User: A tryptophan in a loop marks a site on Immunity protein 27, from a bacterial polymorphic toxin system. How does this nanobody meet it?

Target sequence: MNSNMIDHSEVEIAGRWIEADGKIRPDEACHRIEQLTEKHLTQIVNSPIGGDWEILYRDPSDGRYWEKTYPQGEMQGGGPPCLRAIDIAEARSKYDVAGS

Starting nanobody: QVQLQESGGGLVQAGGSLRLSCAASGRTSNIYAMGWFRQAPGKEREFVAAVNGIGGSTYYADSVKGRFTISRDNAKNTVFLQMNSLKPEDTAVYYCAGSPFGGDQYGPEDYKYWGKGTQVTVSS

Modelled complex:
């Protein structure tokens, strides 16, 4: 099984910052999100409003849509990433998928 | 795959100014923070300036505060370094760097993507 796969039961992968030696570092979920968005998920489009900070992906293995956002963006260091499954209605509404 | 391309380096007299640009291409959605490092001959690569994504927080090395300004055009995936009041000790190869994560990232080990560098030479 490829470690870059997402189980069908998963609907959210939420990163967190870890503080070590006065420095903010990504946790394992942050690294997993980075690997999934780089090596597994297909990038579709950025949000018209959120730009680079709200990005729609599609999982080619099961066709689900995922968005990467930064829900705690005001946090020191700009907040950790979060990858959340969304349905096609939300994908079309928020990301203008029909025009792609 | 992310590619970073620096431009704007060159030869300048002490007291002069240069503006460096760094354009990101490829999977630019994997870049949250962008920054500049520099390396003079025989020295370790050192932090110069960085800017985070959301919020746009900027950070500077003490040696360049007040003289250098980092800025970012998120729509064009480009970061700039305006370098004023240049000194001979600013002579170095300047590298653009990108990280998929935010934070107070001052070390080169915190950055994943690197440009090939652009030479800045400040004559006395």
């Amino acid at each position: 099984m490829n470690s870059n796969m997402i189980d069908h039961s998963e609907v959210e992968i939420a990163g967190r910052w870890i503080e070590a030696d006065g420095k903010i570092r990504p946790d394992e979920a942050c690294h997993r999100i980075e690997q999934l968005t780089e090596k597994h998920l297909t990038q579709i489009v950025n949000s018209p409003i959120g730009g680079d900070w709200e990005i729609l992906y599609r999982d080619p293995s099961d066709g689900r849509y995922w968005e990467k956002t930064y829900p705690q963006g005001e946090m020191q260091g700009g907040g950790p990433p979060c990858l959340r499954a969304i349905d096609i209605a939300e994908a079309r509404s928020k990301y203008d998928v029909a025009g792609s | 795959q992310v590619q970073l391309q620096e431009s704007g380096g060159g030869l300048v007299q002490a007291g002069g100014s240069l503006r460096l640009s760094c354009a990101a291409s490829g999977r630019t959605s994997n870049i949250y923070a962008m920054g500049w490092f520099r390396q003079a001959p025989g020295k370790e690569r050192e932090f110069v300036a960085a800017v985070n994504g959301i919020g746009g927080s900027t950070y500077y090395a003490d040696s360049v505060k007040g003289r250098f300004t980092i800025s970012r055009d998120n729509a064009k995936n480009t970061v700039f370094l305006q370098m004023n009041s240049l000194k001979p000790e600013d002579t170095a190869v300047y590298y653009c760097a990108g990280s998929p994560f935010g934070g107070d990232q001052y070390g080169p080990e915190d950055y994943k993507y690197w440009g090939k560098g652009t030479q800045v030479t400040v004559s006395s």

Advisor: That residue is the target's Trp53, flanked by the binder's Tyr32 and Ile54. Elsewhere, CDR1 forms hydrogen bonds, while CDR3 supplies salt bridges and sets Phe101 against the target's Trp17, Pro26, Cys30, His31 and Glu34. Numbering runs sequentially along each chain and follows no antibody scheme.

Every structure, gain and loss here is a computational estimate, not a measurement. Each mutant is compared with the parent, the best design so far.

User: What does phenylalanine in place of the binder's Pro100 do?

Advisor: Predicted affinity decreases. This CDR3 proline rests against the target's Glu34, and the mutant cannot be placed reliably. Proline restricts the backbone, so it may help shape the loop.

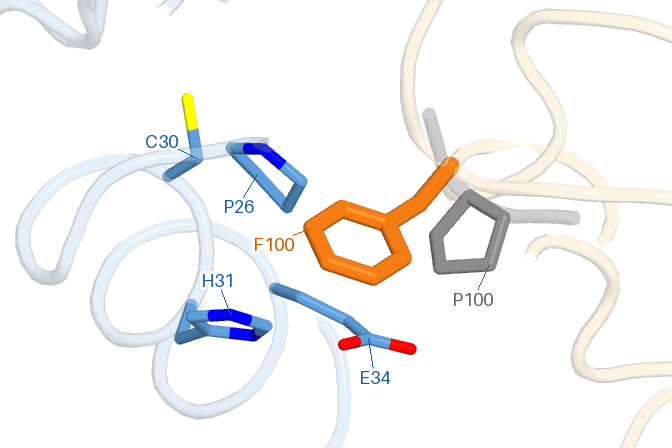
Phenylalanine in place of Pro100, with the old side chain gray, the new one orange, and target Pro26, Cys30, His31 and Glu34 blue. These views use one predicted model apiece and draw its polar contacts as dashes; some don't hold up in repeat predictions, and the text doesn't count them.

User: And histidine in place of Gly53, in CDR2?

Advisor: It comes out behind in the prediction. The glycine only grazes the target's Trp53, and the mutant's pose is too uncertain to show why histidine fares worse.

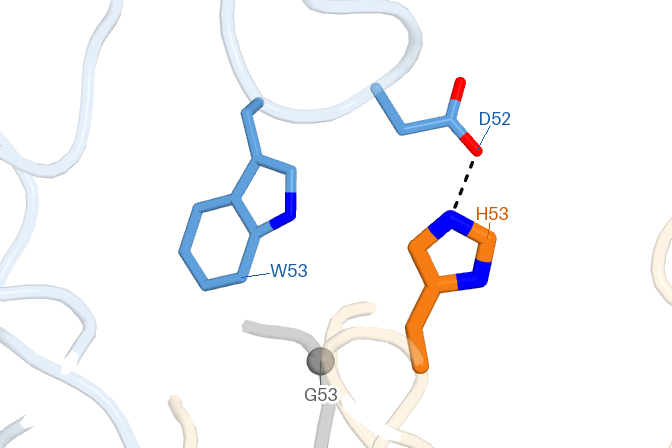
Histidine in place of Gly53, with target Asp52 and Trp53.

User: How about asparagine in place of both Arg27 and Ser29, with arginine in place of Gly53?

Advisor: Together they decrease predicted affinity. In the parent's CDR1, Arg27 hydrogen-bonds to the backbone of target Thr37, and Ser29 to target Gln43, Tyr57 and Lys68. Those bonds may suffer, but there is no dependable structure, and no single mutation can be blamed.

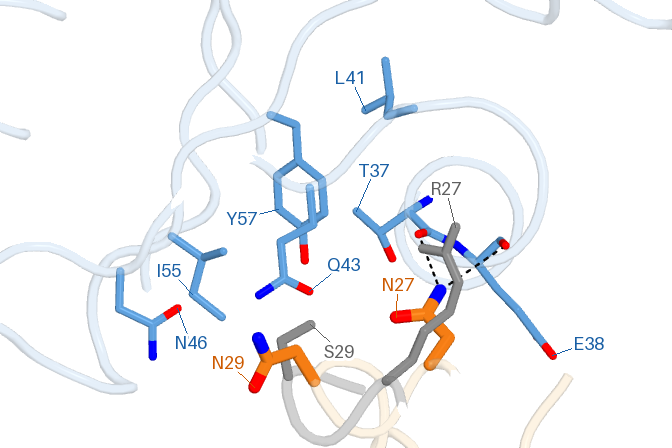
Asparagine in place of Arg27 and Ser29, with target residues including Thr37, Glu38, Gln43 and Tyr57.

User: Tyrosine in place of Gly53?

Advisor: The prediction puts it behind the parent. An aromatic ring could in principle stack on the target's Trp53, but no trustworthy pose emerges to support that.

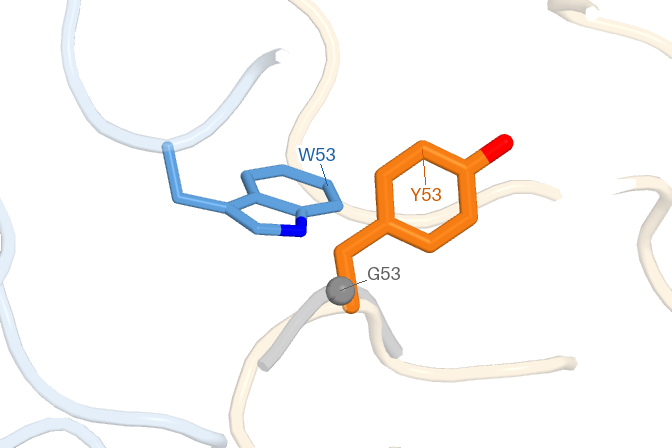
Tyrosine in place of Gly53, laid onto the parent's pose beside target Trp53.

User: What about proline in place of Gly102, phenylalanine in place of Gly103 and asparagine in place of Gln105?

Advisor: Predicted affinity decreases for this CDR3 mutant. In the parent, Gly102 brushes target Trp17 and Gly77, Gly103 shares a backbone hydrogen bond with Gly77, and Gln105 has no steady partner. Replacing adjacent glycines could restrict the loop, though the mutant's arrangement is unresolved.

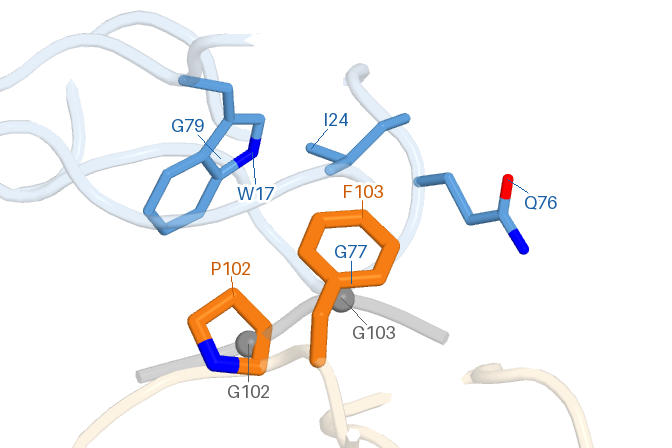
Proline in place of Gly102 and phenylalanine in place of Gly103, with target Trp17, Ile24, Gln76, Gly77 and Gly79.

User: How does serine in place of Gly53 fare?

Advisor: It comes out behind in the prediction. Even this small addition near the target's Trp53 leaves the placement uncertain, for reasons the contacts do not reveal.

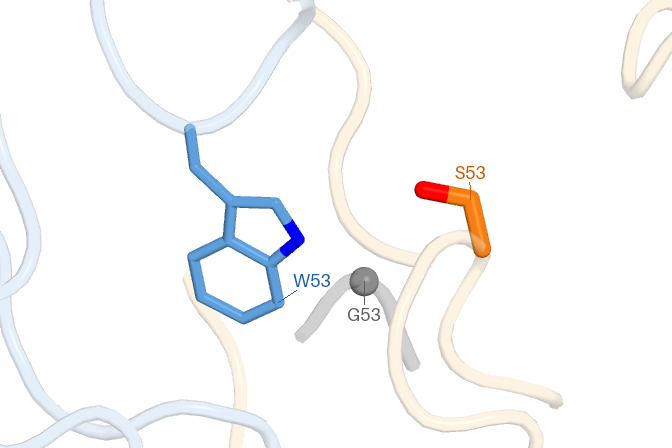
Serine in place of Gly53, beside target Trp53.

User: And phenylalanine in place of Gly103 alone?

Advisor: Predicted affinity increases, and this mutant becomes the parent. The contacts do not explain the gain: the backbone bond to target Gly77 disappears, the ring only skims target Ile24 and Gly77, and framework Asn74 stops touching target Trp53. The earlier CDR3 setback therefore seems to involve the accompanying mutations.

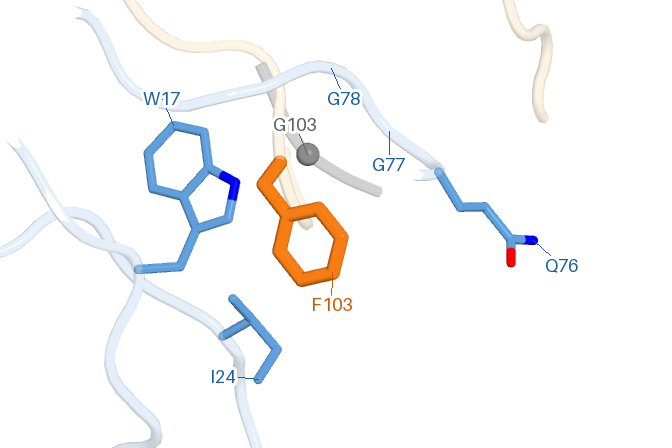
Phenylalanine in place of Gly103, with target Trp17, Ile24, Gln76, Gly77 and Gly78.

User: What happens with leucine in place of Phe101?

Advisor: The mutant falls behind in the prediction. The parent's ring nestles among target Trp17, Pro26, Cys30, His31, Glu34 and Pro81. Leucine is also hydrophobic, but smaller and not flat, so it probably fits less well, although no reliable pose confirms this.

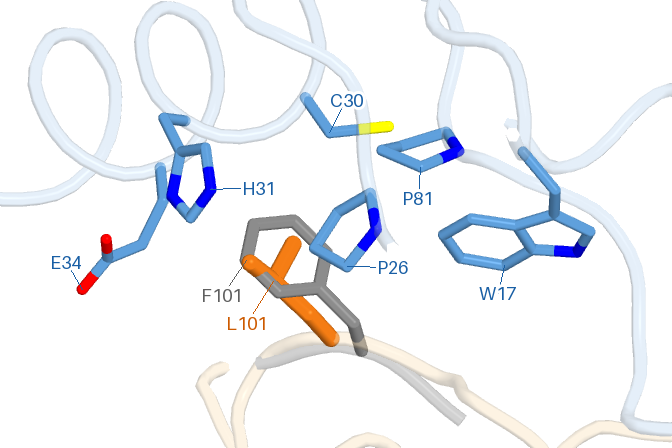
Leucine in place of Phe101, among target Trp17, Pro26, Cys30, His31, Glu34 and Pro81.

User: Leucine in place of Asp104?

Advisor: It comes out ahead in the prediction and is carried forward. The CDR3 aspartate hardly reaches target Ile24, whereas leucine lies against Trp17, Ile24 and Arg25. This patch offers plenty of nonpolar surface, which likely suits a hydrocarbon better than a charge that is costly to take out of water.

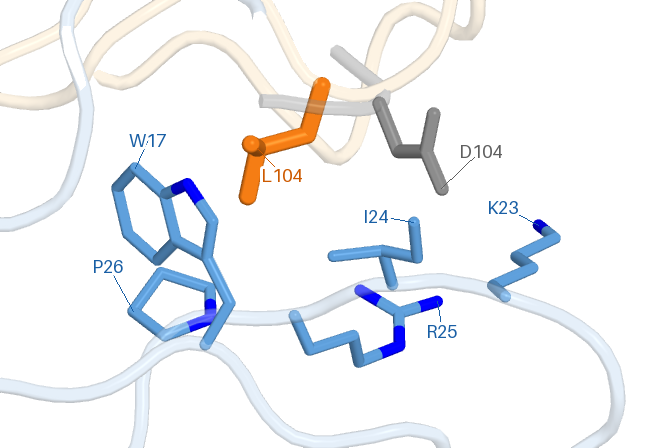
Leucine in place of Asp104, with target Trp17, Lys23, Ile24, Arg25 and Pro26.

User: What does histidine in place of Gly53 do on this parent?

Advisor: It decreases predicted affinity. Histidine touches and hydrogen-bonds to target Asp52, and binder Glu109 gains a salt bridge to target Arg25. However, in CDR1, Ser29 loses its bond to target Lys68, and Asn30 lets go of target Thr37 and Glu38. Those losses may outweigh the gains.

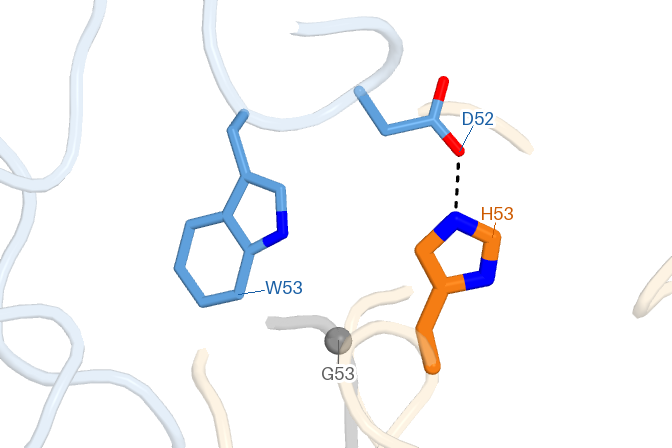
Histidine in place of Gly53, beside target Asp52 and Trp53.

User: And phenylalanine in place of Leu104?

Advisor: That one comes out behind in the prediction. The ring leaves leucine's patch of target Trp17, Ile24 and Arg25 for Gln76 and Gly77, while binder Arg27 loses its packing against target Glu38. Shape appears to matter here as well as hydrophobicity.

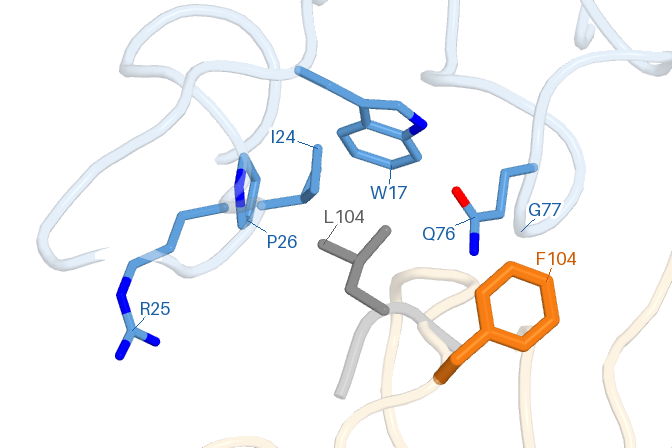
Phenylalanine in place of Leu104, with target Trp17, Ile24, Arg25, Pro26, Gln76 and Gly77.

User: How about isoleucine in place of Tyr32, in CDR1?

Advisor: Predicted affinity decreases. Tyrosine spans the target's Trp53 and Tyr70, while isoleucine reaches only Trp53. The binder also loses the links from Ser29 to target Lys68, Asn30 to Thr37 and Phe101 to Pro81, so the cost may be spread across the interface.

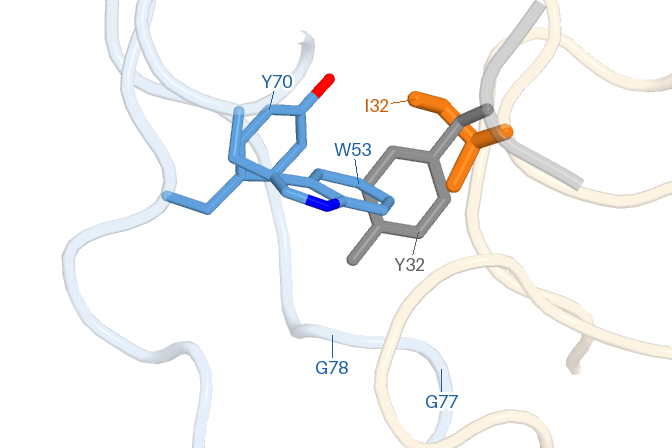
Isoleucine in place of Tyr32, with target Trp53, Tyr70, Gly77 and Gly78.

User: Phenylalanine in place of Asn30?

Advisor: This comes out far behind in the prediction. Asn30 hydrogen-bonds to Thr37 and leans on Glu38, both in a target helix. The mutant has no credible pose, but a bulky ring unable to form that bond plausibly suits this polar spot poorly.

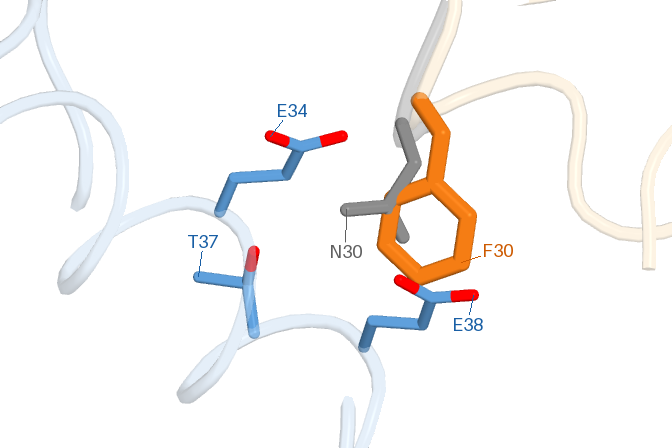
Phenylalanine in place of Asn30, with target Glu34, Thr37 and Glu38.

User: What about serine in place of Asn30, leucine in place of Gln105 and isoleucine in place of Lys112?

Advisor: Predicted affinity decreases sharply, and the binding arrangement is unclear. Isoleucine cannot keep Lys112's salt bridges to target Glu34 and Glu38, and serine may fall short of Thr37. The parent's Gln105 only brushes target Lys23 and Ile24. The lost charge is a reasonable suspect, but its effect is not isolated.

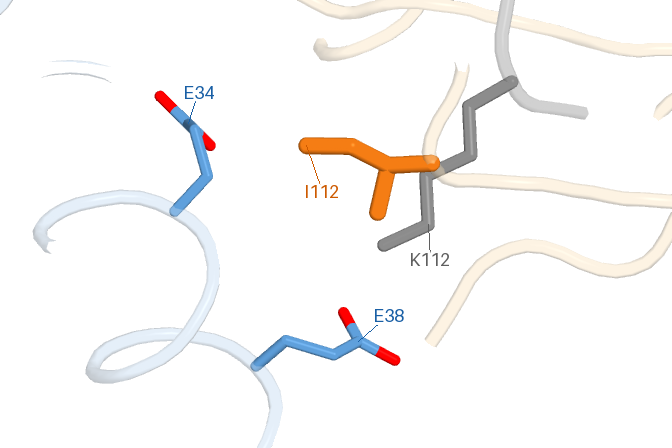
Isoleucine in place of Lys112, with target Glu34 and Glu38.

User: And alanine in place of Ser29, threonine in place of Gly53 and methionine in place of Leu104?

Advisor: The prediction puts this mutant far behind. It removes the hydroxyl that bonds to target Gln43, adds bulk near Trp53 and alters the side chain facing Trp17, Ile24 and Arg25. With no settled pose, the source of the loss remains open.

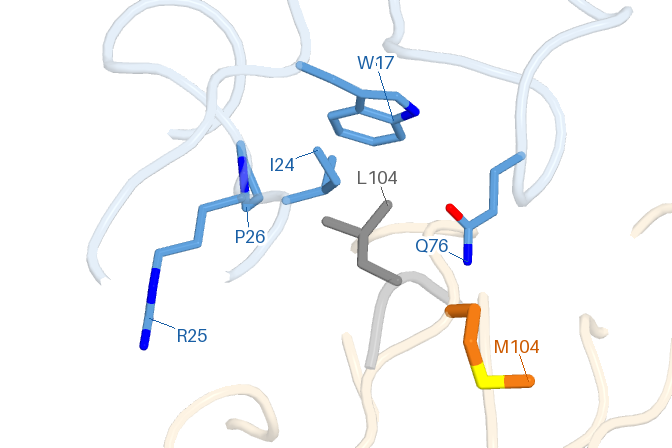
Methionine in place of Leu104, with target Trp17, Ile24, Arg25, Pro26 and Gln76.

User: How do alanine in place of Gly53, tyrosine in place of Phe101 and aspartate in place of Tyr113 fare?

Advisor: They bring a large decrease in predicted affinity. Tyr113 in CDR3 hydrogen-bonds to target Glu34, which aspartate might repel. Tyrosine's hydroxyl could crowd Phe101's niche, and alanine adds a methyl near target Trp53. These are only possibilities, since the mutations come together and the pose is doubtful.

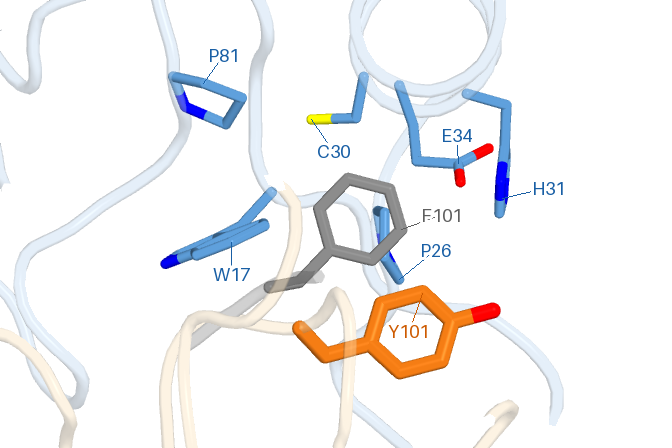
Tyrosine in place of Phe101, laid onto the parent's pose among target Trp17, Pro26, Cys30, His31, Glu34 and Pro81.

User: Glutamine in place of Asn30?

Advisor: Predicted affinity increases, making this the new parent. Glutamine keeps the bond to target Thr37 and the contact with Glu38, and adds packing against Thr37 and a hydrogen bond to Glu34's backbone. Its extra methylene seems to let the same amide chemistry reach more of the helix.

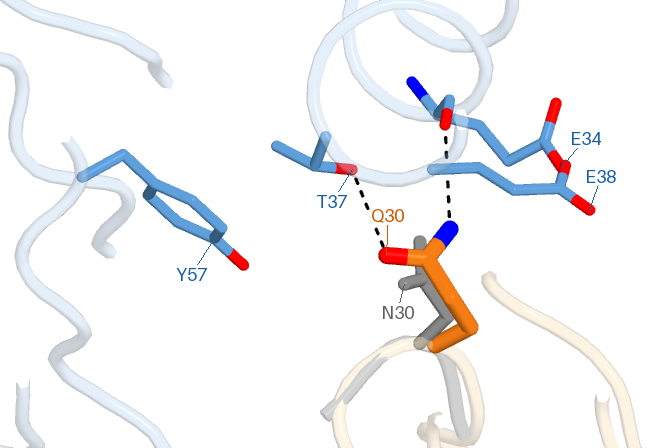
Glutamine in place of Asn30, with target Glu34, Thr37, Glu38 and Tyr57.

User: What about isoleucine in place of Arg27, valine in place of Tyr32 and histidine in place of Gly53?

Advisor: The mutant comes out ahead in the prediction, and all three mutations are kept. Arg27's bonds to the backbone of target Thr37 and Glu38 vanish, as does Tyr32's packing against Trp53 and Tyr70. Ile27, Val32 and His53 merely graze target Glu38, Tyr70 and Asp52, respectively.

Elsewhere, binder Ile54 gains contact with target Asp52, and Leu104 with target Pro26, so the interface may settle differently. No single mutation earns the credit, and since histidine alone falls behind on earlier parents, its effect probably depends on context.

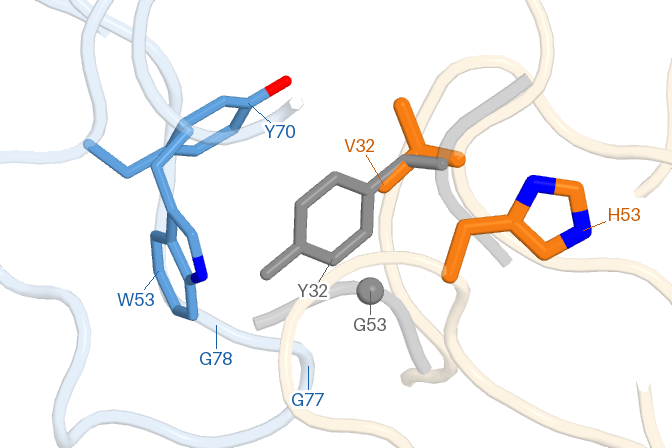
Valine in place of Tyr32 and histidine in place of Gly53, with target Trp53, Tyr70, Gly77 and Gly78.

User: And asparagine in place of both Ser29 and Phe101, with serine in place of Gly102?

Advisor: Predicted affinity decreases steeply. In the parent, Ser29 bonds to target Gln43, Gly102 skims Gly77, and Phe101 fills the niche around Pro26 and His31. Trading that ring for a small amide is probably costly, but the mutant cannot be positioned with confidence and the effects cannot be separated.

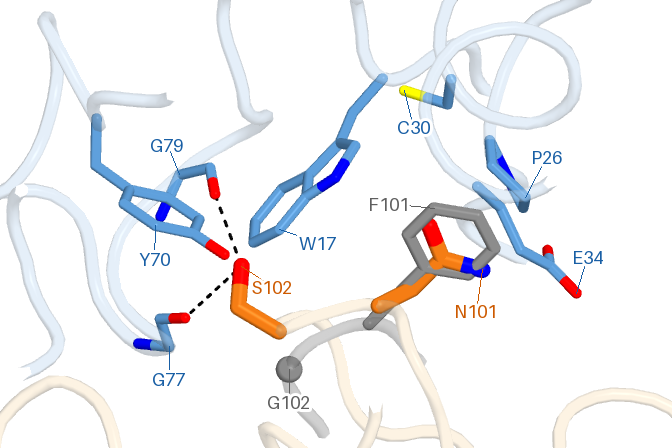
Asparagine in place of Phe101 and serine in place of Gly102, with target residues including Trp17, Pro26, Glu34 and Gly77.

User: Which design is best overall?

Advisor: The one carrying Ile27, Gln30, Val32, His53, Phe103 and Leu104. It comes out far ahead of the start in the prediction, with a confidently modelled interface.

Its sequence: QVQLQESGGGLVQAGGSLRLSCAASGITSQIVAMGWFRQAPGKEREFVAAVNHIGGSTYYADSVKGRFTISRDNAKNTVFLQMNSLKPEDTAVYYCAGSPFGFLQYGPEDYKYWGKGTQVTVSS

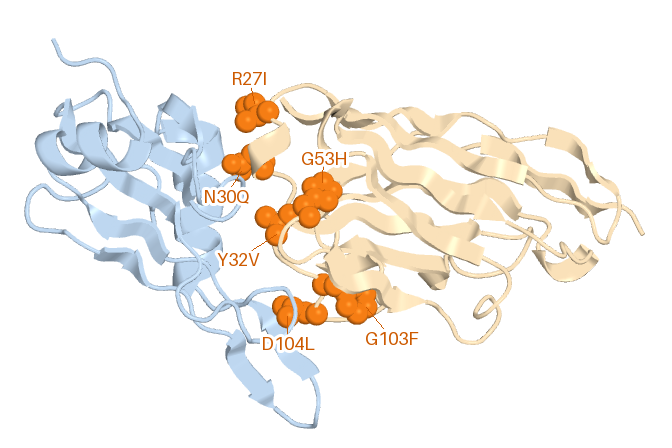
The whole final complex, with the target pale blue, the binder pale orange and side chains that differ from the start as orange spheres.

User: So what does this target want from a binder?

Advisor: The predictions favor a hydrophobic center in CDR3: phenylalanine at 101 against target Pro26, Cys30, His31, Glu34 and Pro81, and leucine at 104 on the patch around Trp17 and Ile24. Pro100 is worth keeping, and phenylalanine at 103 helps for unclear reasons. In CDR2, Ile54 covers target Asp52, Trp53, Tyr70 and Gly78.

Along the target's helix, they favor polar partners: glutamine at 30 for Thr37 and the Glu34 backbone, and probably a positive charge at 112 for Glu34 and Glu38. Nearby, binder Ser29 keeps its bond to target Gln43.

They disfavor replacing Phe101, putting phenylalanine at 30 or 104, and leaving aspartate at 104. The lone mutations tried at 32 and 53 also decrease predicted affinity, and changes there are favored only in the combination of Ile27, Val32 and His53.